# An antibody Fv against the C-terminal face of a DUF1508 protein

The binder covered the end of the target's C-terminal helix, the short tail beyond it, and the neighbouring strands and loop. This surface combined aliphatic side chains, basic residues and exposed backbone. The target was a DUF1508 domain-containing protein from a Chloroflexota bacterium, and the binder was an antibody Fv. All structures and binding outcomes described here were predicted by computation, and none was measured.

Target sequence: MPTGEAVRLYGGRYILRPVSETENGQYQYTIYARQGHKMLDSDPAETKEQAMSNAQQLVSVLEKARQL

Starting Fv: VH: QVQLVQSGAEVKKPGASVKVSCKASGYTFTYHFIHWVRQAPGQGLEWMGTIFPYNGYTNYAQKFQGRVSMTRDTSTSTVYMELSSLRYEDTAVYYCARARMYFLSDDSVNEKSDTIYWGQGTLVTVSS VL: QSVLTQPASVSGSPGQSITISCTGTSSDVGDLDAVSWYQQHPGKAPKLMIYEDSKRASGVSSRFSGSKSGNTASLTISGLQAEDEADYYCFSRASDDTFVFGGGTKLTVL

Residues of the binder's heavy and light chains carry the prefixes H: and L:, and residues without a prefix belong to the target. Numbering runs sequentially along each chain and follows no antibody scheme. Each design was compared with the parent sequence, the best one found up to that point.

## The third loops and the terminal helix

The first design combined H:F103Y + L:F99E. In CDR-H3, H:F103 had rested on a hydrophobic patch formed by L40, L58, V61, L62 and A65, while L:F99 in CDR-L3 had lain against R66 and Q67. The variant was predicted to perform on par with the parent sequence, which was retained. The tyrosine packed only on V61, and the glutamate merely grazed R66 and Q67. The contacts did not explain why so much packing could be lost without evident cost.

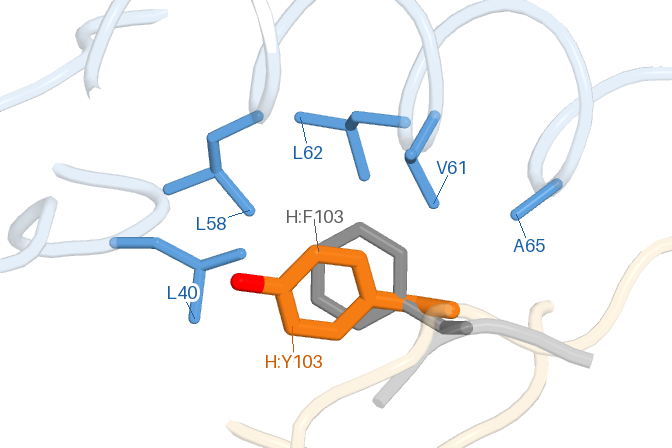
H:F103Y is shown with L40, L58, V61, L62 and A65, with the old side chain in gray, the new one in orange and the target's residues in blue. Here and below, any dashes link polar atoms that lie close in one sampled model; the description keeps to bonds found in a majority of the models.

The next design carried H:M101F + L:A34F. H:M101 in CDR-H3 had packed on K64 and A65, and L:A34 in CDR-L1 had scarcely reached Q67. Given these replacements, the binder was expected to bind the target better, and this design became the parent sequence. H:F101 made no steady contact, but L:F34 packed on Q67. Elsewhere H:F52 came against M39, and H:F103 drew away from V61. The larger light-chain residue may have filled space beside the target's tail, although the gain could not be assigned to either replacement alone.

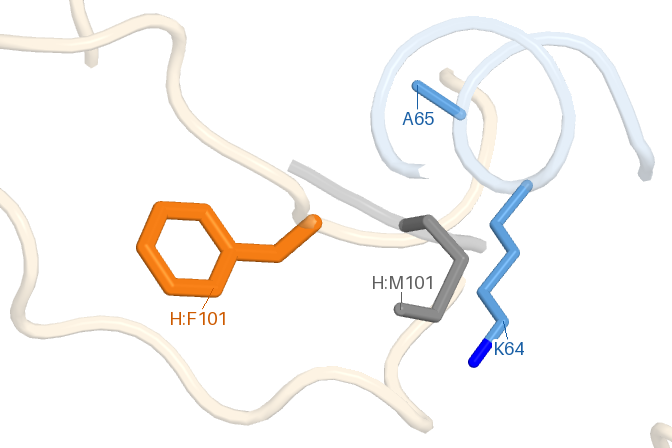
H:M101F is shown with K64 and A65 of the target.

L:D97Y + L:F99W altered CDR-L3 at two positions. L:D97 had packed on R13 and formed salt bridges with R13 and R34, and L:F99 had covered R66 and Q67. The modelled interaction kept about the strength of the parent's, and the pair was not adopted. The binder took up a different pose, in which L:Y97 packed on K38 and L:W99 had no lasting contact. Because the whole arrangement had moved, the result said little about the value of the salt bridges in the original pose.

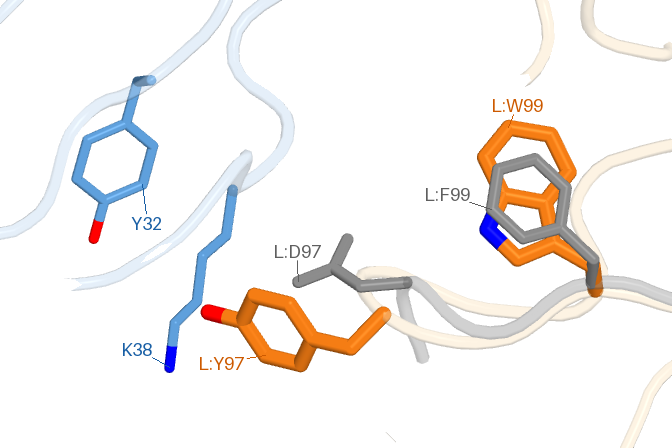
L:D97Y + L:F99W is shown with Y32 and K38 of the target, with the old binder superimposed on the new pose.

## Heavy-chain loops along the strand and helix

H:N55W replaced a CDR-H2 asparagine that had been hydrogen-bonded to the backbone of K38. Introducing it sharply lowered the predicted affinity, and the parent sequence stood. The variant could not be placed on the target with confidence, so it had no reliable contacts to interpret. A small amide is well suited to approaching an exposed main chain, and a bulky indole probably could neither fit there nor reproduce the bond.

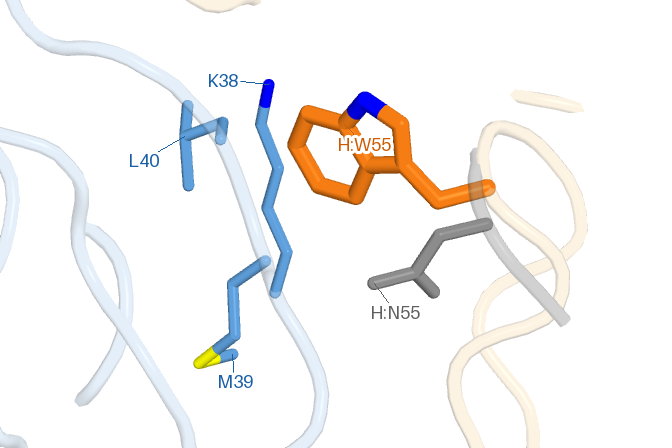
H:N55W is shown with K38, M39 and L40 of the target.

H:Y102S exchanged a CDR-H3 tyrosine that had packed on V61 and A65 in the helix. Against the target, this variant was predicted to perform better, and it became the parent sequence. The serine only brushed those residues, but H:R100 gained a hydrogen bond to the backbone of L68, and L:D97 packed on R34. In return, L:F34 lost its packing on Q67 and L:S36 its bond to the L68 backbone. Removing the ring may have let CDR-H3 settle more favourably around the end of the target.

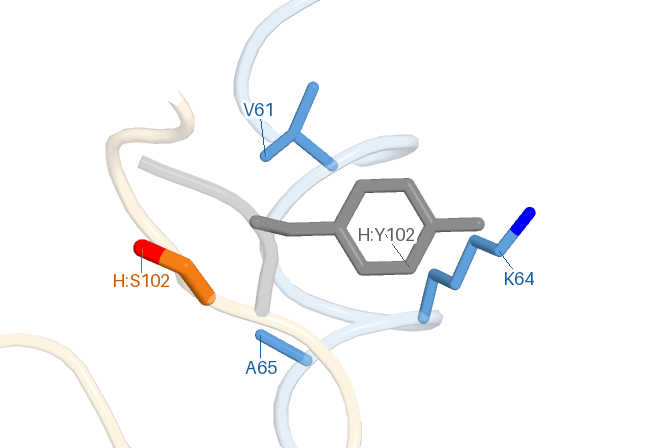
H:Y102S is shown with V61, K64 and A65 of the target.

H:D106S lay further along CDR-H3, where the aspartate had made no steady contact. With this replacement, the binder was expected to bind no differently, and the parent sequence was kept. The serine also stayed clear of the target, while L:D97 lost its packing on R34. The charge at H:106 was probably too far from the interface to matter.

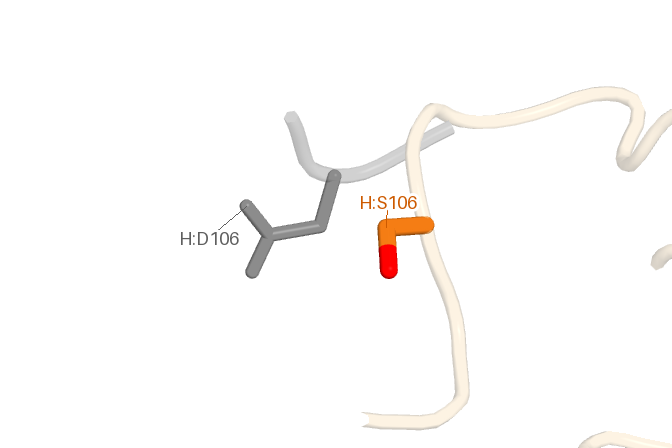
H:D106S is shown, with no target residue near enough to be drawn.

## Around the arginines and the C-terminus

L:R93P changed a CDR-L3 arginine with mixed surroundings. It had formed a salt bridge with E63 and packed on R13, but its charge had also lain close to the like charges of R13 and R66. The modelled interaction gained strength, and the design became the parent sequence. The proline made only glancing contact with R66 and Q67. Around it, L:F34 regained Q67, L:F99 packed on R66, and L:D97 made a backbone hydrogen bond to R66. L:D33 no longer lay near the like-charged E63, although H:Y57 lost its hydrogen bond to R66 and L:D97 its packing on R34. Removing a long, positive side chain from between the target's arginines probably relieved enough repulsion and crowding to outweigh the lost salt bridge.

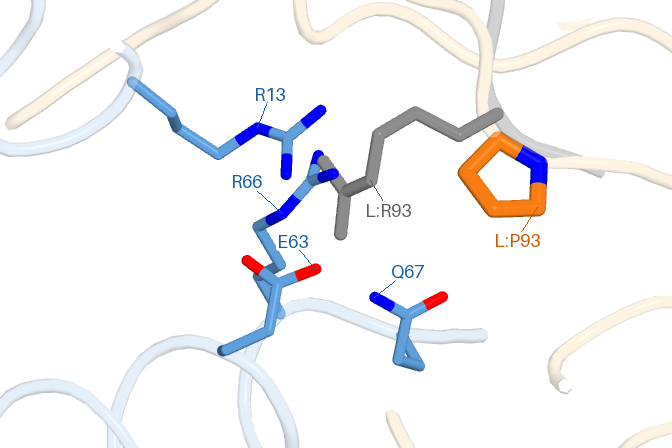
L:R93P is shown with R13, E63, R66 and Q67 of the target.

H:I116V shortened a CDR-H3 side chain that had packed on the terminal residue, L68. The replacement left the predicted affinity about the same and was not carried forward. Valine still packed on L68, and L:S36 recovered its hydrogen bond to that residue's backbone. Either branched aliphatic residue apparently sufficed for this wall of the pocket around the leucine.

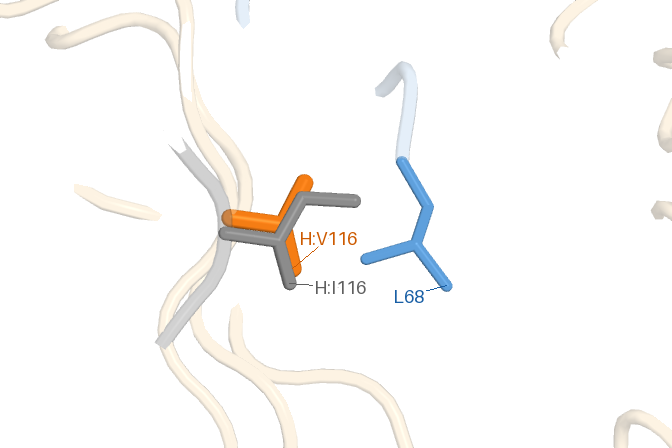
H:I116V is shown with L68 of the target.

H:D106S was then tried in the newer parent sequence, where the aspartate still lacked a steady contact. The variant was predicted to perform on par with that parent and was set aside. This time the serine grazed V61. Similar results in both backgrounds suggested that the position contributed little to recognition.

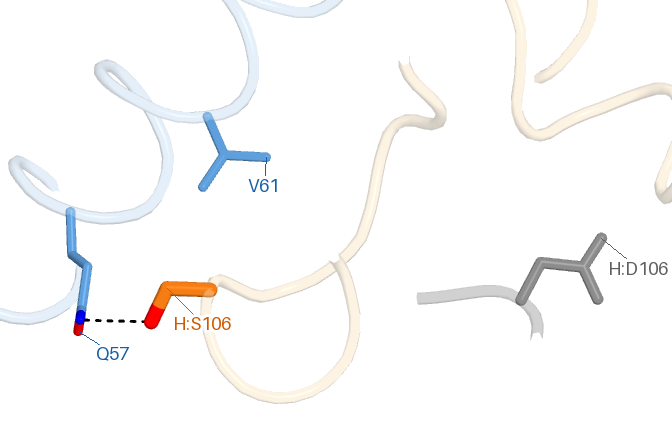
H:D106S is shown with Q57 and V61 of the target, with the old binder superimposed on the new pose.

## The first and second loops

H:Y54S replaced a CDR-H2 tyrosine that had packed on L40 in the target's strand. Given this replacement, the binder was expected to bind worse, so the tyrosine stayed. The serine made no steady contact, and the adjacent H:N55 lost its hydrogen bond, which in this parent went to the backbone of M39. The ring probably both covered the leucine and held the loop where the asparagine could reach the main chain.

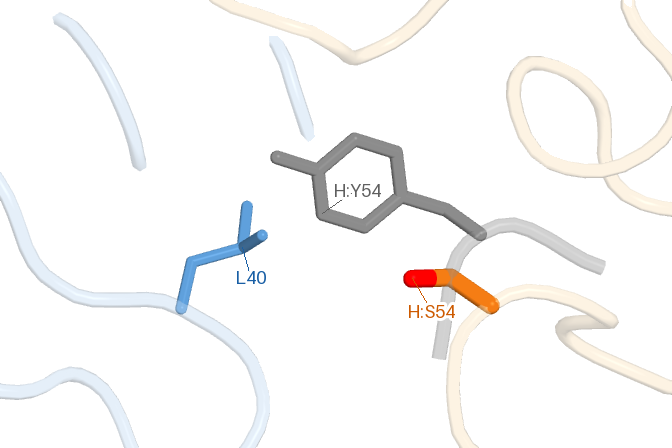
H:Y54S is shown with L40 of the target.

H:F33Y + L:F34W enlarged an aromatic residue in the first loop of each chain. H:F33 had packed on A65 and R66, and L:F34 on Q67. The computed interaction was about as strong as before, and the parent sequence remained. H:Y33 kept the same partners, while L:W34 reached E63 as well as Q67. Both sites seemed to have room for a larger side chain, but the added contact brought no clear benefit.

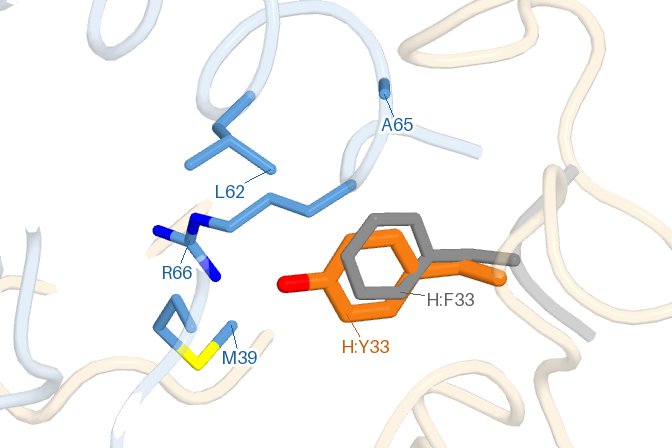
H:F33Y is shown with M39, L62, A65 and R66 of the target.

H:Y31N changed a CDR-H1 residue that had no persistent contact with the target. Introducing it kept the predicted affinity at about the parent's level, and it was not adopted. The asparagine found no partner either, as would be expected for a position outside the binding surface.

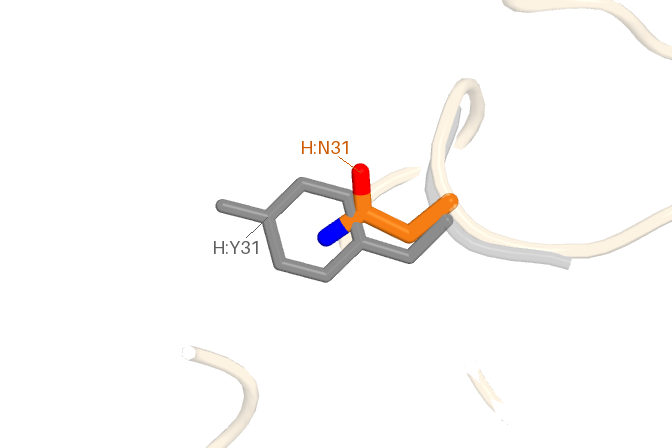
H:Y31N is shown, with no target residue near enough to be drawn.

## The tail and the adjoining hydrophobic patch

L:F34I + L:P93A revisited positions changed earlier. L:F34 had packed on Q67, and L:P93 had lightly touched R66 and Q67. The variant was predicted to perform about as well as the parent sequence, which was retained. The isoleucine only skimmed Q67, and the alanine only skimmed R66. Although the pairing limited the inference, the earlier gain at L:93 seemed to owe more to removing arginine than to the rigidity of proline. An aromatic ring at L:34 did not appear essential either.

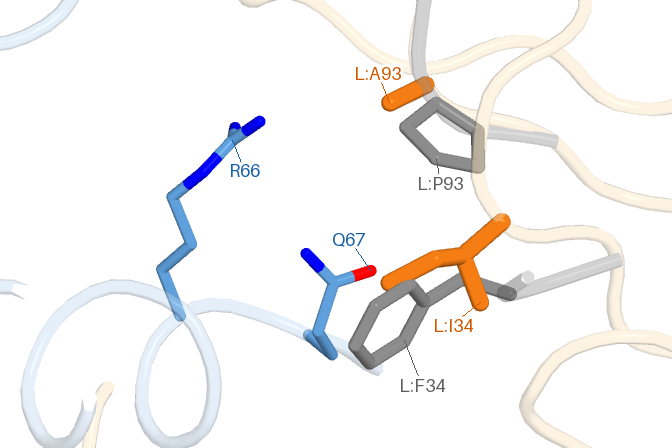
L:F34I + L:P93A is shown with R66 and Q67 of the target.

L:A94R replaced a CDR-L3 alanine that had been in marginal contact with R13. With this replacement, the binder was expected to bind much as before, and the alanine was kept. The new residue made a backbone hydrogen bond to R13. Its side chain may have pointed away from the basic cluster, which would explain why arginine was tolerated here yet appeared unfavourable at L:93.

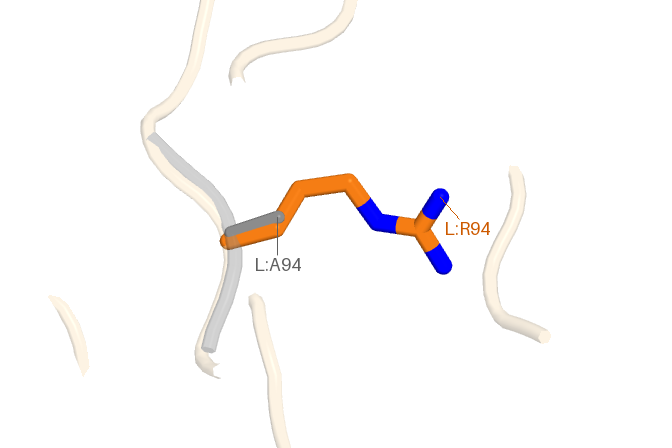
L:A94R is shown, with no target residue near enough to be drawn.

H:H35V changed a CDR-H1 histidine that had been hydrogen-bonded to the backbone of R66 and had packed on L68. The modelled interaction lost a great deal of strength, and the parent sequence stood. Valine preserved the packing on L68 but could not form the hydrogen bond. Carbonyls at the end of a helix lack their usual partners, so covering one without supplying a donor was a likely source of the penalty.

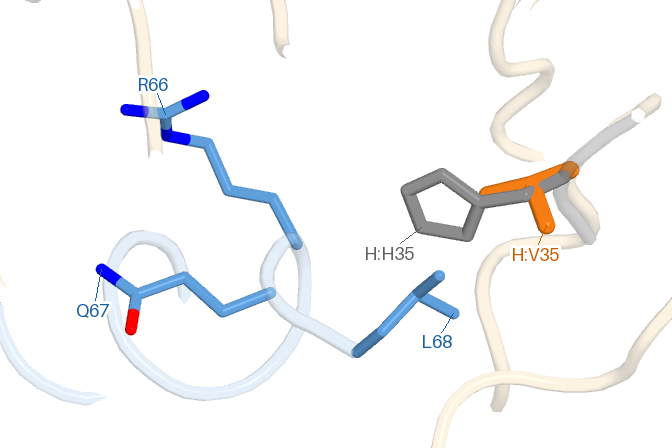
H:H35V is shown with R66, Q67 and L68 of the target.

H:F103L returned to the hydrophobic patch, where the phenylalanine had packed on L40, L58, V61 and L62. Introducing leucine left the predicted affinity about unchanged, and the replacement was not kept. H:L103 packed on L40 and L62, and L:F34 lost its packing on Q67. Together with the earlier tyrosine variant, this suggested that the patch did not have to be fully covered.

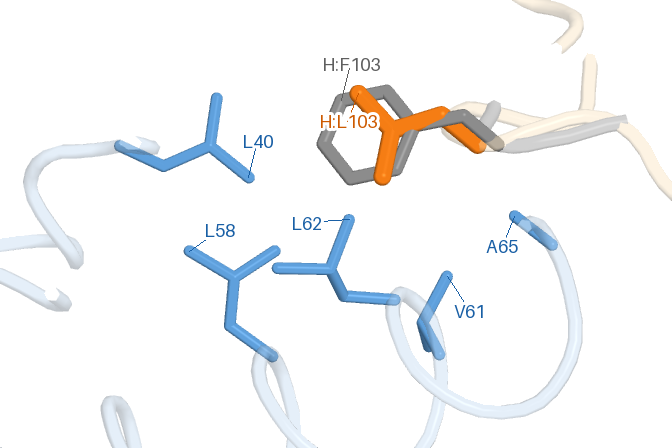
H:F103L is shown with L40, L58, V61, L62 and A65 of the target.

## The interface as a whole

The best design carried H:M101F + H:Y102S + L:A34F + L:R93P. It was predicted to bind far better than the starting Fv, and its interface was modelled with confidence.

Final Fv: VH: QVQLVQSGAEVKKPGASVKVSCKASGYTFTYHFIHWVRQAPGQGLEWMGTIFPYNGYTNYAQKFQGRVSMTRDTSTSTVYMELSSLRYEDTAVYYCARARFSFLSDDSVNEKSDTIYWGQGTLVTVSS VL: QSVLTQPASVSGSPGQSITISCTGTSSDVGDLDFVSWYQQHPGKAPKLMIYEDSKRASGVSSRFSGSKSGNTASLTISGLQAEDEADYYCFSPASDDTFVFGGGTKLTVL

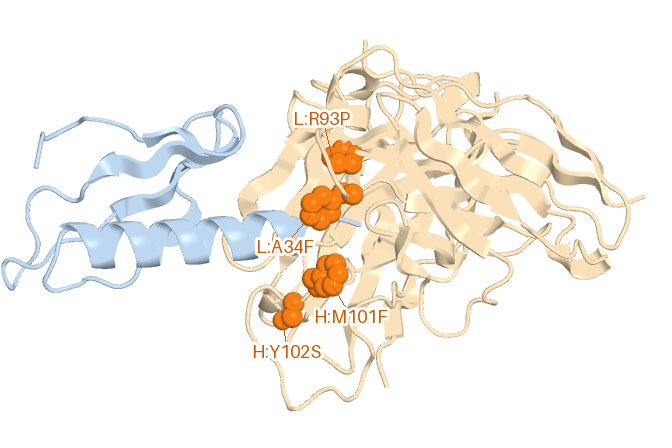
The final complex is shown with the target in pale blue, the binder in pale orange and the side chains that differ from the start as orange spheres.

The predictions favoured a binder that held the target's exposed backbone with well-placed polar side chains. H:H35 bonded to the main chain of R66, and H:N55 to that of M39, supported by the ring of H:Y54 on L40. Valine at H:35, tryptophan at H:55 and serine at H:54 were the replacements to avoid. In the final model, H:R100 and L:Y38 also bonded to the backbone of L68, whose side chain lay among H:H35, H:I116 and L:F91.

The other packing positions were more permissive. Phenylalanine or leucine served at H:103, isoleucine or valine at H:116, and phenylalanine or tyrosine at H:33, while H:31 and H:106 mattered little. H:F101 on K64 and L:F34 on Q67 were favoured as a pair. L:D97 complemented R13 and R34, although it was not shown to be indispensable. Finally, the predictions favoured a small, uncharged residue over arginine at L:93, between R13 and R66, and serine over a bulky tyrosine at H:102, beside the helix.